The binder covers a patch of β-strands and adjoining loops on an N4 Gp49/Sf6 Gp66 family protein from Hyphomicrobiales. All structures and effects described here come from computational prediction and evaluation of the interface, not from measurement.

Target sequence, possibly a single domain: MVDGTDLARAHASADETKLETELQAKGLTAPRLTPDLIDACIVSEAYHVFPGTTLTVCALTLRNGFIVTGTSAAASPENFDRSIGEQIARKNAREQIWAFEGYLLRERLSAAQAEARGQDDAVRVA

Starting design, a 64-residue minibinder: MTFNEIAELVFEQYPKPEDPEEAAVLVSLLYIALNSGFPAQRRAAAERLKELEKQGKAKRFFRR

Computed backbone of the complex, before any changes:
Amino acid sequence: MVDGTDLARAHASADETKLETELQAKGLTAPRLTPDLIDACIVSEAYHVFPGTTLTVCALTLRNGFIVTGTSAAASPENFDRSIGEQIARKNAREQIWAFEGYLLRERLSAAQAEARGQDDAVRVA
Amino acid sequence: MTFNEIAELVFEQYPKPEDPEEAAVLVSLLYIALNSGFPAQRRAAAERLKELEKQGKAKRFFRR
């Protein structure tokens, strides 16, 4: 069994064990999404600015092949900046990843809690 | 197809878009339908394009 494997912290040093111990002592053991975890899902980015508009579309391809897209637009042409438009479109596409990964994390936590605690499924899902 | 190639295809169909965001939605859906590695996502995008086609807001992207 490989100890210390953590997708978000694949670059972590041997100190990961010490951090894990401190987190458990403080009760900070719940997994959470981080910006690094979300960015690790992205394997490619593409952008397009529609001619004659301030509209930018971004497409992010995720590691599992899923695609999310986002847009940006300036209210007036005088406020348009291509770099800023791309950043906003990317941010908006990236927000969809948070929702999907949050759902997946919750599913993993629910399954792990059920196995660890002997089927704590008495609570009705609403 | 690349993202830019798909955007150009959509723009040729709608060279004067009344709402540029509608063009962006079409680009997004078409790109997903043709390039996603996730079959359920491709089907969902194709169904939404079909719905938009029925509403007169998209044309002929899946006749091929």
């Amino acid at each position: 069994m490989v100890d210390g494997t953590d997708l978000a912290r694949a670059h972590a040093s041997a100190d990961e064990t010490k951090l894990e111990t401190e987190l458990q002592a403080k009760g900070l053991t719940a997994p959470r999404l981080t910006p690094d975890l979300i960015d690790a899902c992205i394997v490619s980015e593409a952008y397009h600015v529609f001619p004659g508009t301030t509209l930018t579309v971004c497409a992010l391809t995720l590691r599992n092949g899923f695609i999310v897209t986002g847009t940006s637009a300036a209210a007036s042409p005088e406020n348009f900046d291509r770099s800023i438009g791309e950043q906003i479109a990317r941010k908006n596409a990236r927000e969809q990843i948070w929702a999907f990964e949050g759902y997946l994390l919750r599913e993993r936590l629910s399954a792990a809690q059920a196995e660890a605690r002997g089927q704590d499924d008495a609570v009705r899902v609403a | 197809m690349t993202f830019n190639e798909i955007a150009e295809l959509v723009f040729e169909q709608y060279p004067k878009p009344e709402d540029p965001e509608e063009a962006a939605v079409l680009v997004s859906l078409l790109y997903i339908a043709l390039n996603s590695g996730f079959p359920a996502q491709r089907r969902a995008a194709a169904e939404r394009l079909k719905e938009l086609e029925k509403q007169g807001k998209a044309k002929r992207f899946f006749r091929r």

Initially, binder helix 1 lies against target residues from Ala46 to Pro51. Helix 2 runs from the target's Phe50 loop across to Thr69 and Ile67, and the following loop and helix 3 meet target Gly65 to Ile67. Every mutation is made in the binder, and each variant is compared with the parent sequence, the best design up to that point.

## Variant 1: S36A

With S36A included, the binder is predicted to track the parent sequence closely. Binder Ser36, in the loop after helix 2, hydrogen-bonds to the backbone of target Gly65 and touches Ile67. Alanine keeps only the Ile67 contact, suggesting that the hydrogen bond is dispensable. The parent is retained.

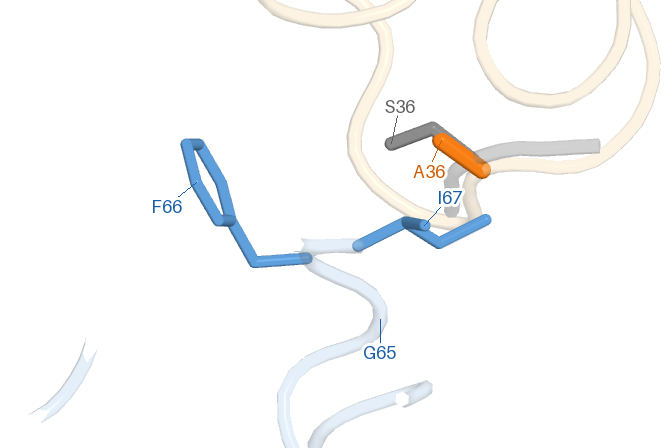
S36A beside target Gly65, Phe66 and Ile67, with the old side chain gray, the new one orange and target residues blue. These views use one predicted model apiece and draw its polar contacts as dashes; some don't hold up in repeat predictions, and the text doesn't count them.

## Variant 2: A24W, I32A, Q41W

Modeled together, A24W, I32A and Q41W appear to impair binding severely. In the parent, binder Ala24 meets target Phe50 and Leu55, Ile32 meets Ile67, and Gln41 lies against Phe66 and Ile67, hydrogen-bonding to the latter's backbone. The variant cannot be placed reliably and is discarded. Crowding by the tryptophans and lost contacts are both plausible causes.

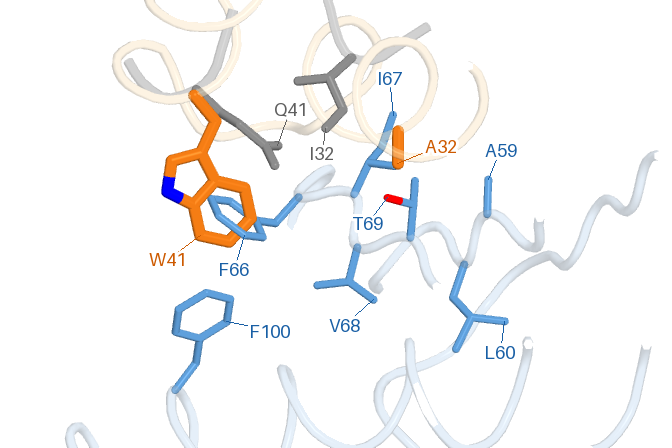
Q41W and I32A, laid onto the parent's pose, near target residues including Phe66, Ile67 and Thr69.

## Variant 3: A7I, S28T

For predicted binding, the pairing of A7I and S28T is beneficial. Binder Ile7 in helix 1 touches target His48, as alanine does, but offers more nonpolar surface. Thr28 in helix 2 stays against target Thr69, though without serine's hydrogen bond. Fuller packing may explain the gain, which cannot be assigned to either mutation alone. Both enter the parent sequence.

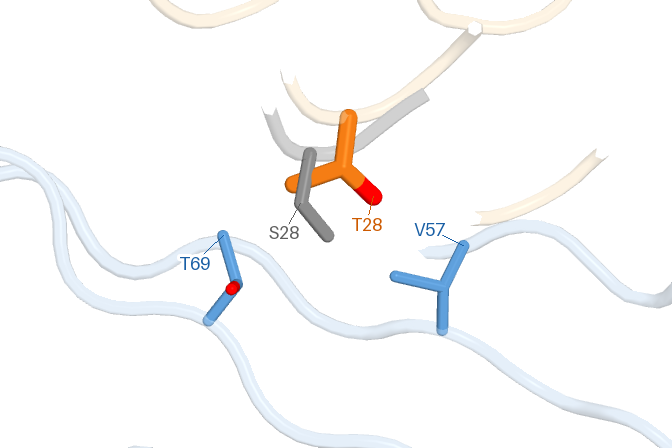
S28T with target Val57 and Thr69.

## Variant 4: F38S

The sequence containing F38S is predicted to bind about as tightly as the parent. Binder Phe38, in the loop, rests against target Phe66, whereas serine only grazes Gly65 and Phe66. The aromatic contact seems to contribute little. The parent is unchanged.

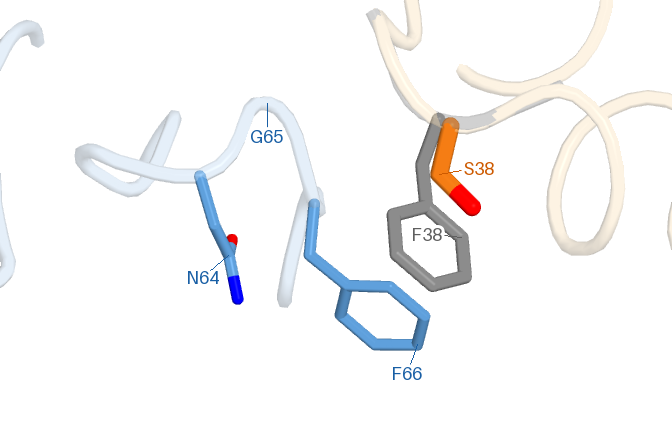
F38S with target Asn64, Gly65 and Phe66.

## Variant 5: F3M, S36P

When F3M and S36P are included, the binder is expected to fall far short of the parent. Binder Phe3 spans target Ala46, Tyr47, His48, Val57 and Ala59, a patch that flexible methionine may fill less well. Proline removes the Ser36 hydroxyl and could also distort the loop beside target Gly65. No dependable binding geometry emerges to distinguish these causes, and neither mutation is kept.

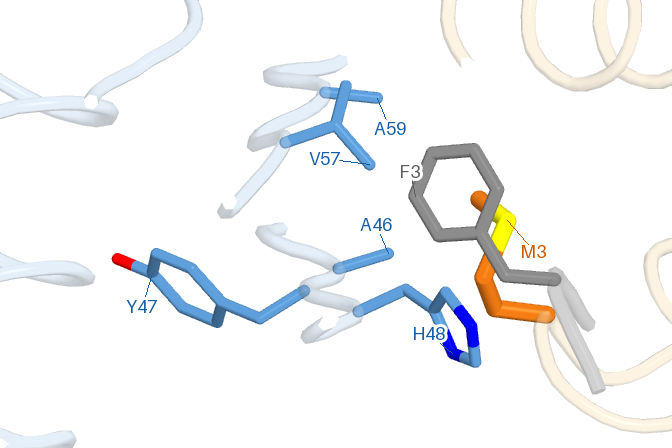
F3M, laid onto the parent's pose, with target Ala46, Tyr47, His48, Val57 and Ala59.

## Variant 6: Q41L

Here the modeled change is Q41L, and it appears to weaken binding greatly, leaving the binder's placement uncertain. Leucine could offer nonpolar contact to target Phe66 and Ile67, but its side chain cannot hydrogen-bond to the Ile67 backbone. This single mutation suggests that the glutamine amide anchors binder helix 3 to the target strand. Gln41 stays.

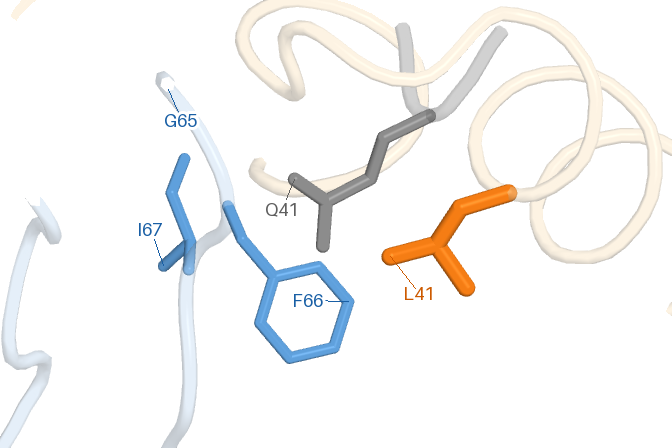
Q41L with target Gly65, Phe66 and Ile67.

## Variant 7: A24V, Q41V

As far as predicted binding goes, A24V with Q41V is highly detrimental. Valine adds bulk where binder Ala24 meets target Phe50, and at position 41 it again removes the amide. The prediction yields no convincing complex. Losing Gln41 could suffice, so the effect of Val24 is unknown. The variant is dropped.

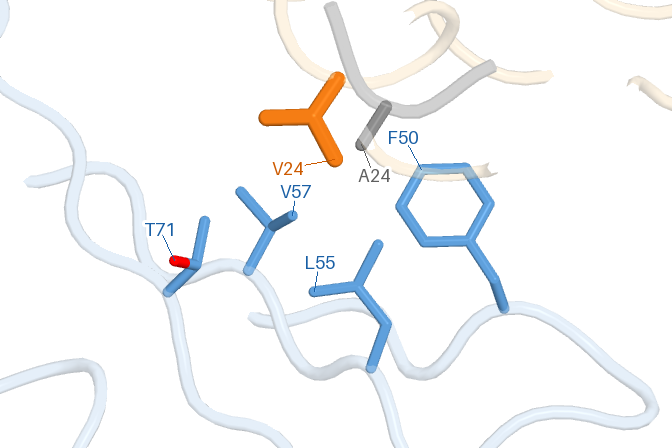
A24V with target Phe50, Leu55, Val57 and Thr71.

## Variant 8: P20D, N35S

The sequence carrying P20D and N35S is computed to bind much more loosely. In binder helix 2, Asp20 touches target Thr53 as proline does, and Ser35 only brushes Ile67, like asparagine. These contacts do not explain the loss, although a charge near the target's largely nonpolar loop may be unfavorable. The parent stands.

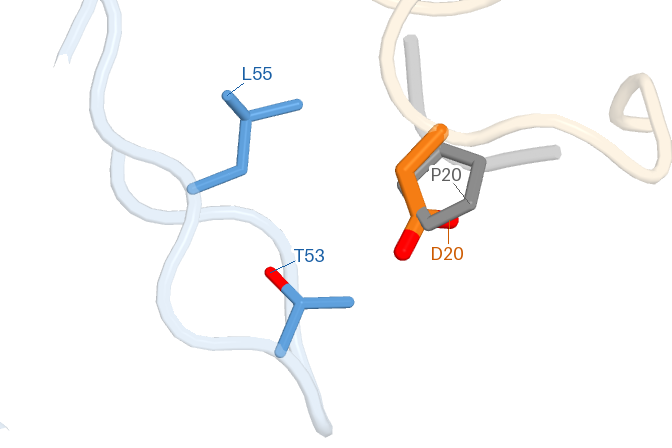
P20D with target Thr53 and Leu55.

## Variant 9: F3L

With F3L present, the binder is predicted to underperform the parent. Binder Leu3 still meets target Ala46, Tyr47 and His48 but does not reach Val57 or Ala59. Binder Phe11 gains contact with target Phe50 and Pro51, evidently without compensating. The larger ring seems necessary to bridge the two strands, and Phe3 is retained.

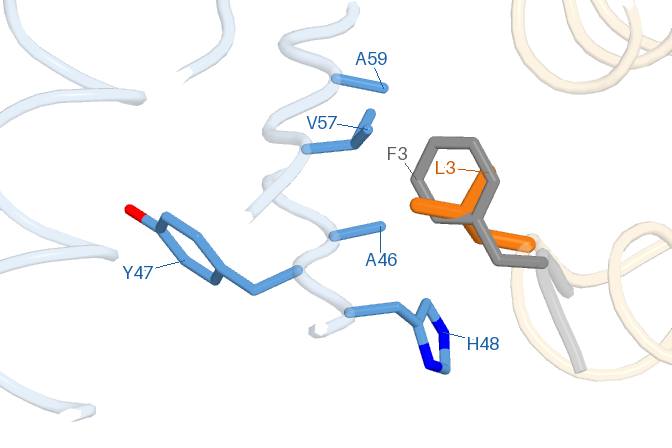
F3L with target Ala46, Tyr47, His48, Val57 and Ala59.

## Variant 10: N35Y, S36K

In the model, N35Y and S36K together appear to impair binding sharply, and no reliable arrangement is found. In the parent, binder Asn35 skims target Ile67, while Ser36 sits against it and bonds to Gly65. Because alanine is tolerated at position 36, added bulk or charge is a likelier cause than the missing hydroxyl. Both mutations are discarded.

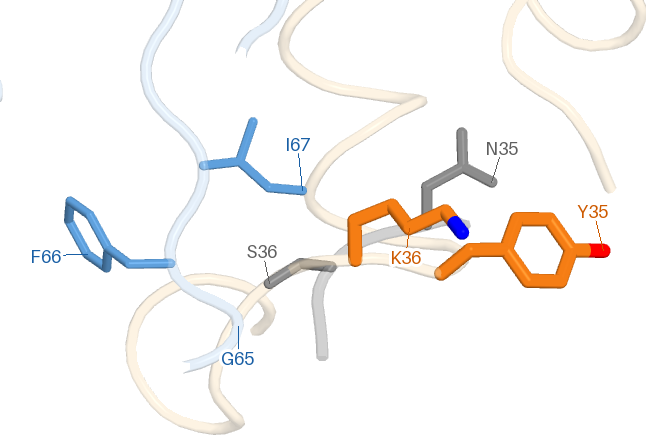
S36K and N35Y with target Gly65, Phe66 and Ile67.

## Variant 11: P20A

In terms of predicted binding, P20A is favorable. Binder residue 20 exchanges its contact with target Thr53 for one with Phe50. Elsewhere, binder Phe11 gains target Pro51, Pro17 gains Gly52 and Phe38 gains Asn64. Binder Phe3 loses target His48, Val27 loses Phe50, and Gln41 keeps its hydrogen bond to Ile67 but no longer packs against it. Small, uncharged alanine may let helix 2 settle better against the target loop. P20A joins the parent sequence.

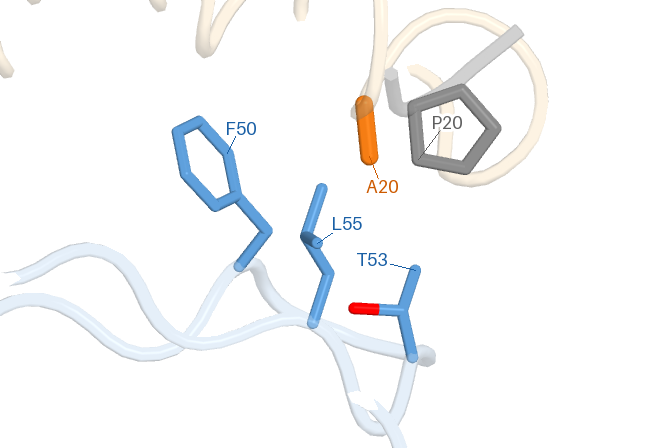
P20A with target Phe50, Thr53 and Leu55.

## Variant 12: F11R, A20L, Q41Y

The sequence containing F11R, A20L and Q41Y is predicted to bind far less tightly, with no trustworthy placement. It puts a positive charge where binder Phe11 meets target Pro51, enlarges the residue facing Phe50, and replaces the amide that bonds to Ile67. The last change could account for the loss, so the others cannot be judged. None is kept.

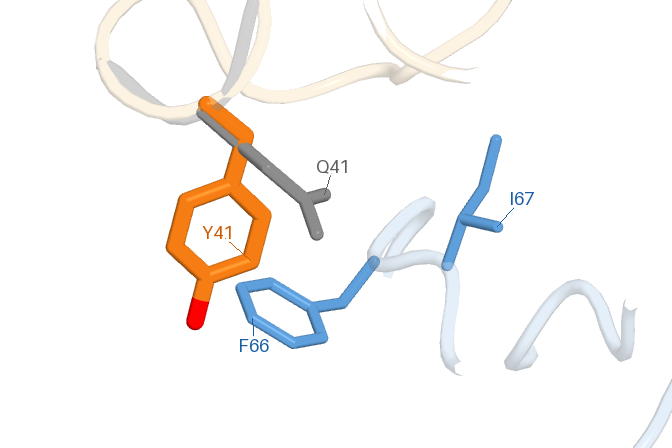
Q41Y, laid onto the parent's pose, with target Phe66 and Ile67.

## Variant 13: I6V, F11E, F38S

With I6V, F11E and F38S included, the binder is expected to outbind the parent. In helix 1, Phe11 touches only target Pro51, whereas Glu11 hydrogen-bonds to His48 and lies against His48, Phe50 and Pro51. Binder residue 6 has no persistent target contact before or after, and Ser38 keeps Phe66 while giving up Asn64 and Gly65. Binder Val27 regains target Phe50, and Thr28 forms a hydrogen bond to Thr69. Pairing a carboxylate with histidine is a plausible source of the gain, but no variant isolates it. All three mutations are carried forward.

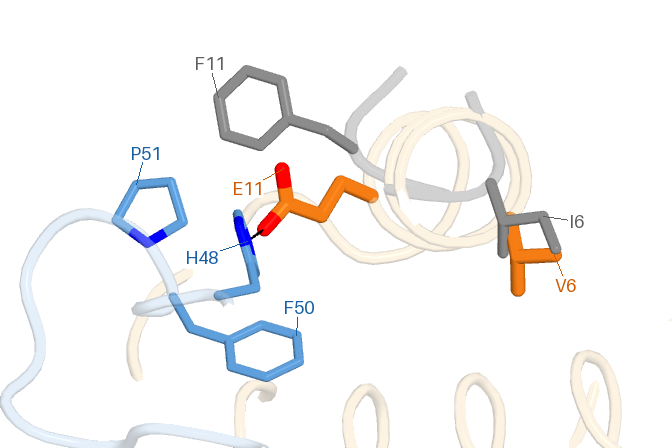
F11E and I6V with target His48, Phe50 and Pro51.

## Variant 14: L9K, L34E

Modeling L9K with L34E appears to leave binding essentially unaffected. Neither binder position, in helices 1 and 2 respectively, contacts the target consistently before or after mutation, which may be why the charges are tolerated. The parent is retained.

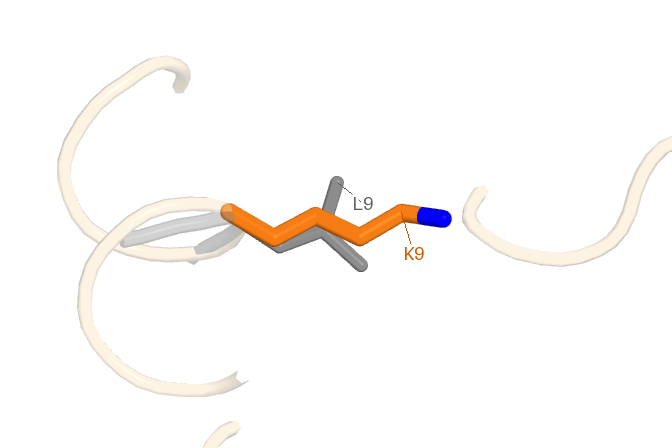
L9K, with no target residue close enough to be drawn.

## Variant 15: E11L, E21S

For predicted binding, E11L with E21S is strongly detrimental, and the complex becomes poorly defined. Leucine cannot reproduce the hydrogen bond from binder Glu11 to target His48, while Glu21 only grazes Leu55 in the parent. This points toward position 11, although hydrophobic phenylalanine supports a modeled complex in earlier parents and E21S may contribute. Both glutamates stay.

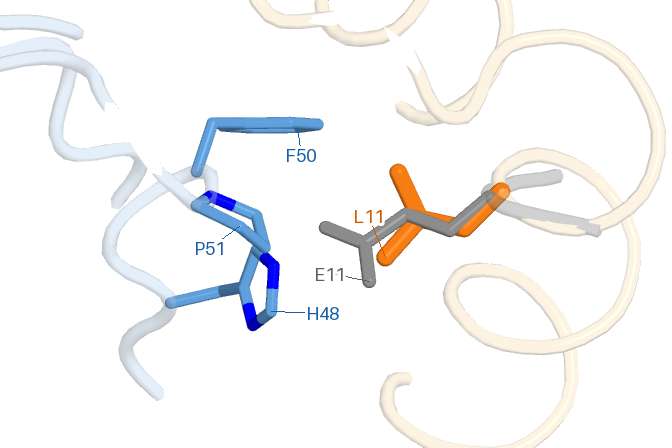
E11L with target His48, Phe50 and Pro51.

## Variant 16: Y14V, L26V, S38F

The sequence bearing Y14V, L26V and S38F is computed to bind much more weakly. Binder positions 14 and 26 have no lasting target contact in either form, and Phe38 meets target Phe66 as serine does. The hydrogen bond between binder Thr28 and target Thr69 disappears. Since Phe38 is tolerated earlier, the smaller valines may disturb the binder's own packing, but the contacts leave the cause unsettled. The variant is not adopted.

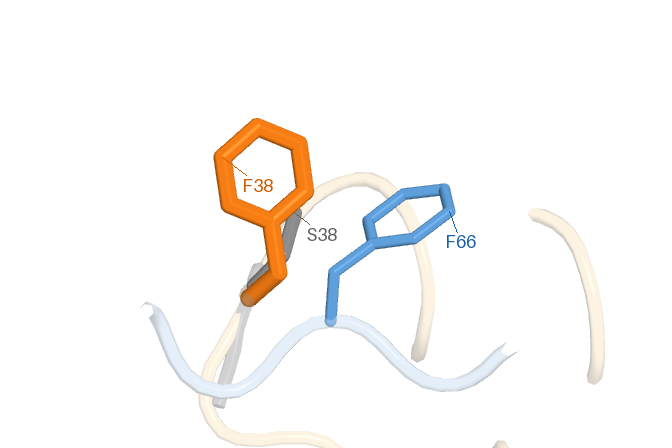
S38F with target Phe66.

## The resulting design

The best design is variant 13, which carries I6V, A7I, F11E, P20A, S28T and F38S. It is predicted to bind far better than the starting design, with a confidently modeled interface.

Final sequence: MTFNEVIELVEEQYPKPEDAEEAAVLVTLLYIALNSGSPAQRRAAAERLKELEKQGKAKRFFRR

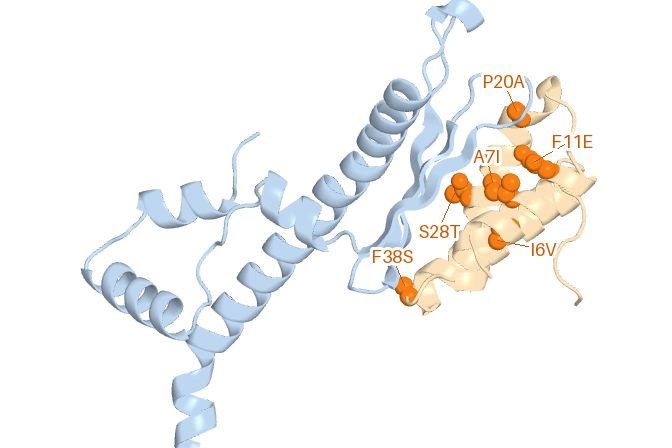
The final complex, with the target pale blue, the binder pale orange and side chains that differ from the start as orange spheres.

## What the predictions favor

The clearest preferences are for glutamine at binder position 41, bonding to the backbone of target Ile67, and phenylalanine at position 3, bridging target Ala46 and Tyr47 to Val57 and Ala59. Alanine is favored over proline at position 20, where it joins binder Ala23, Ala24 and Val27 around target Phe50.

With support only from combined mutations, the predictions also favor binder Ile7 and a hydrogen-bonding Glu11 at target His48, and Thr28 at Thr69. Binder Tyr31 and Ile32 cover target Ile67, and Gly37 pairs with the Gly65 backbone, though none is tested alone. Position 36 accepts serine or alanine, position 38 serine or phenylalanine, and positions 9 and 34 tolerate charge.

The predictions argue against replacing Gln41 or shrinking Phe3. More tentatively, they discourage bulky residues or proline around positions 35 and 36, aspartate at position 20, leucine at position 11, and trimming Tyr14 and Leu26, even though these last two lie outside the interface.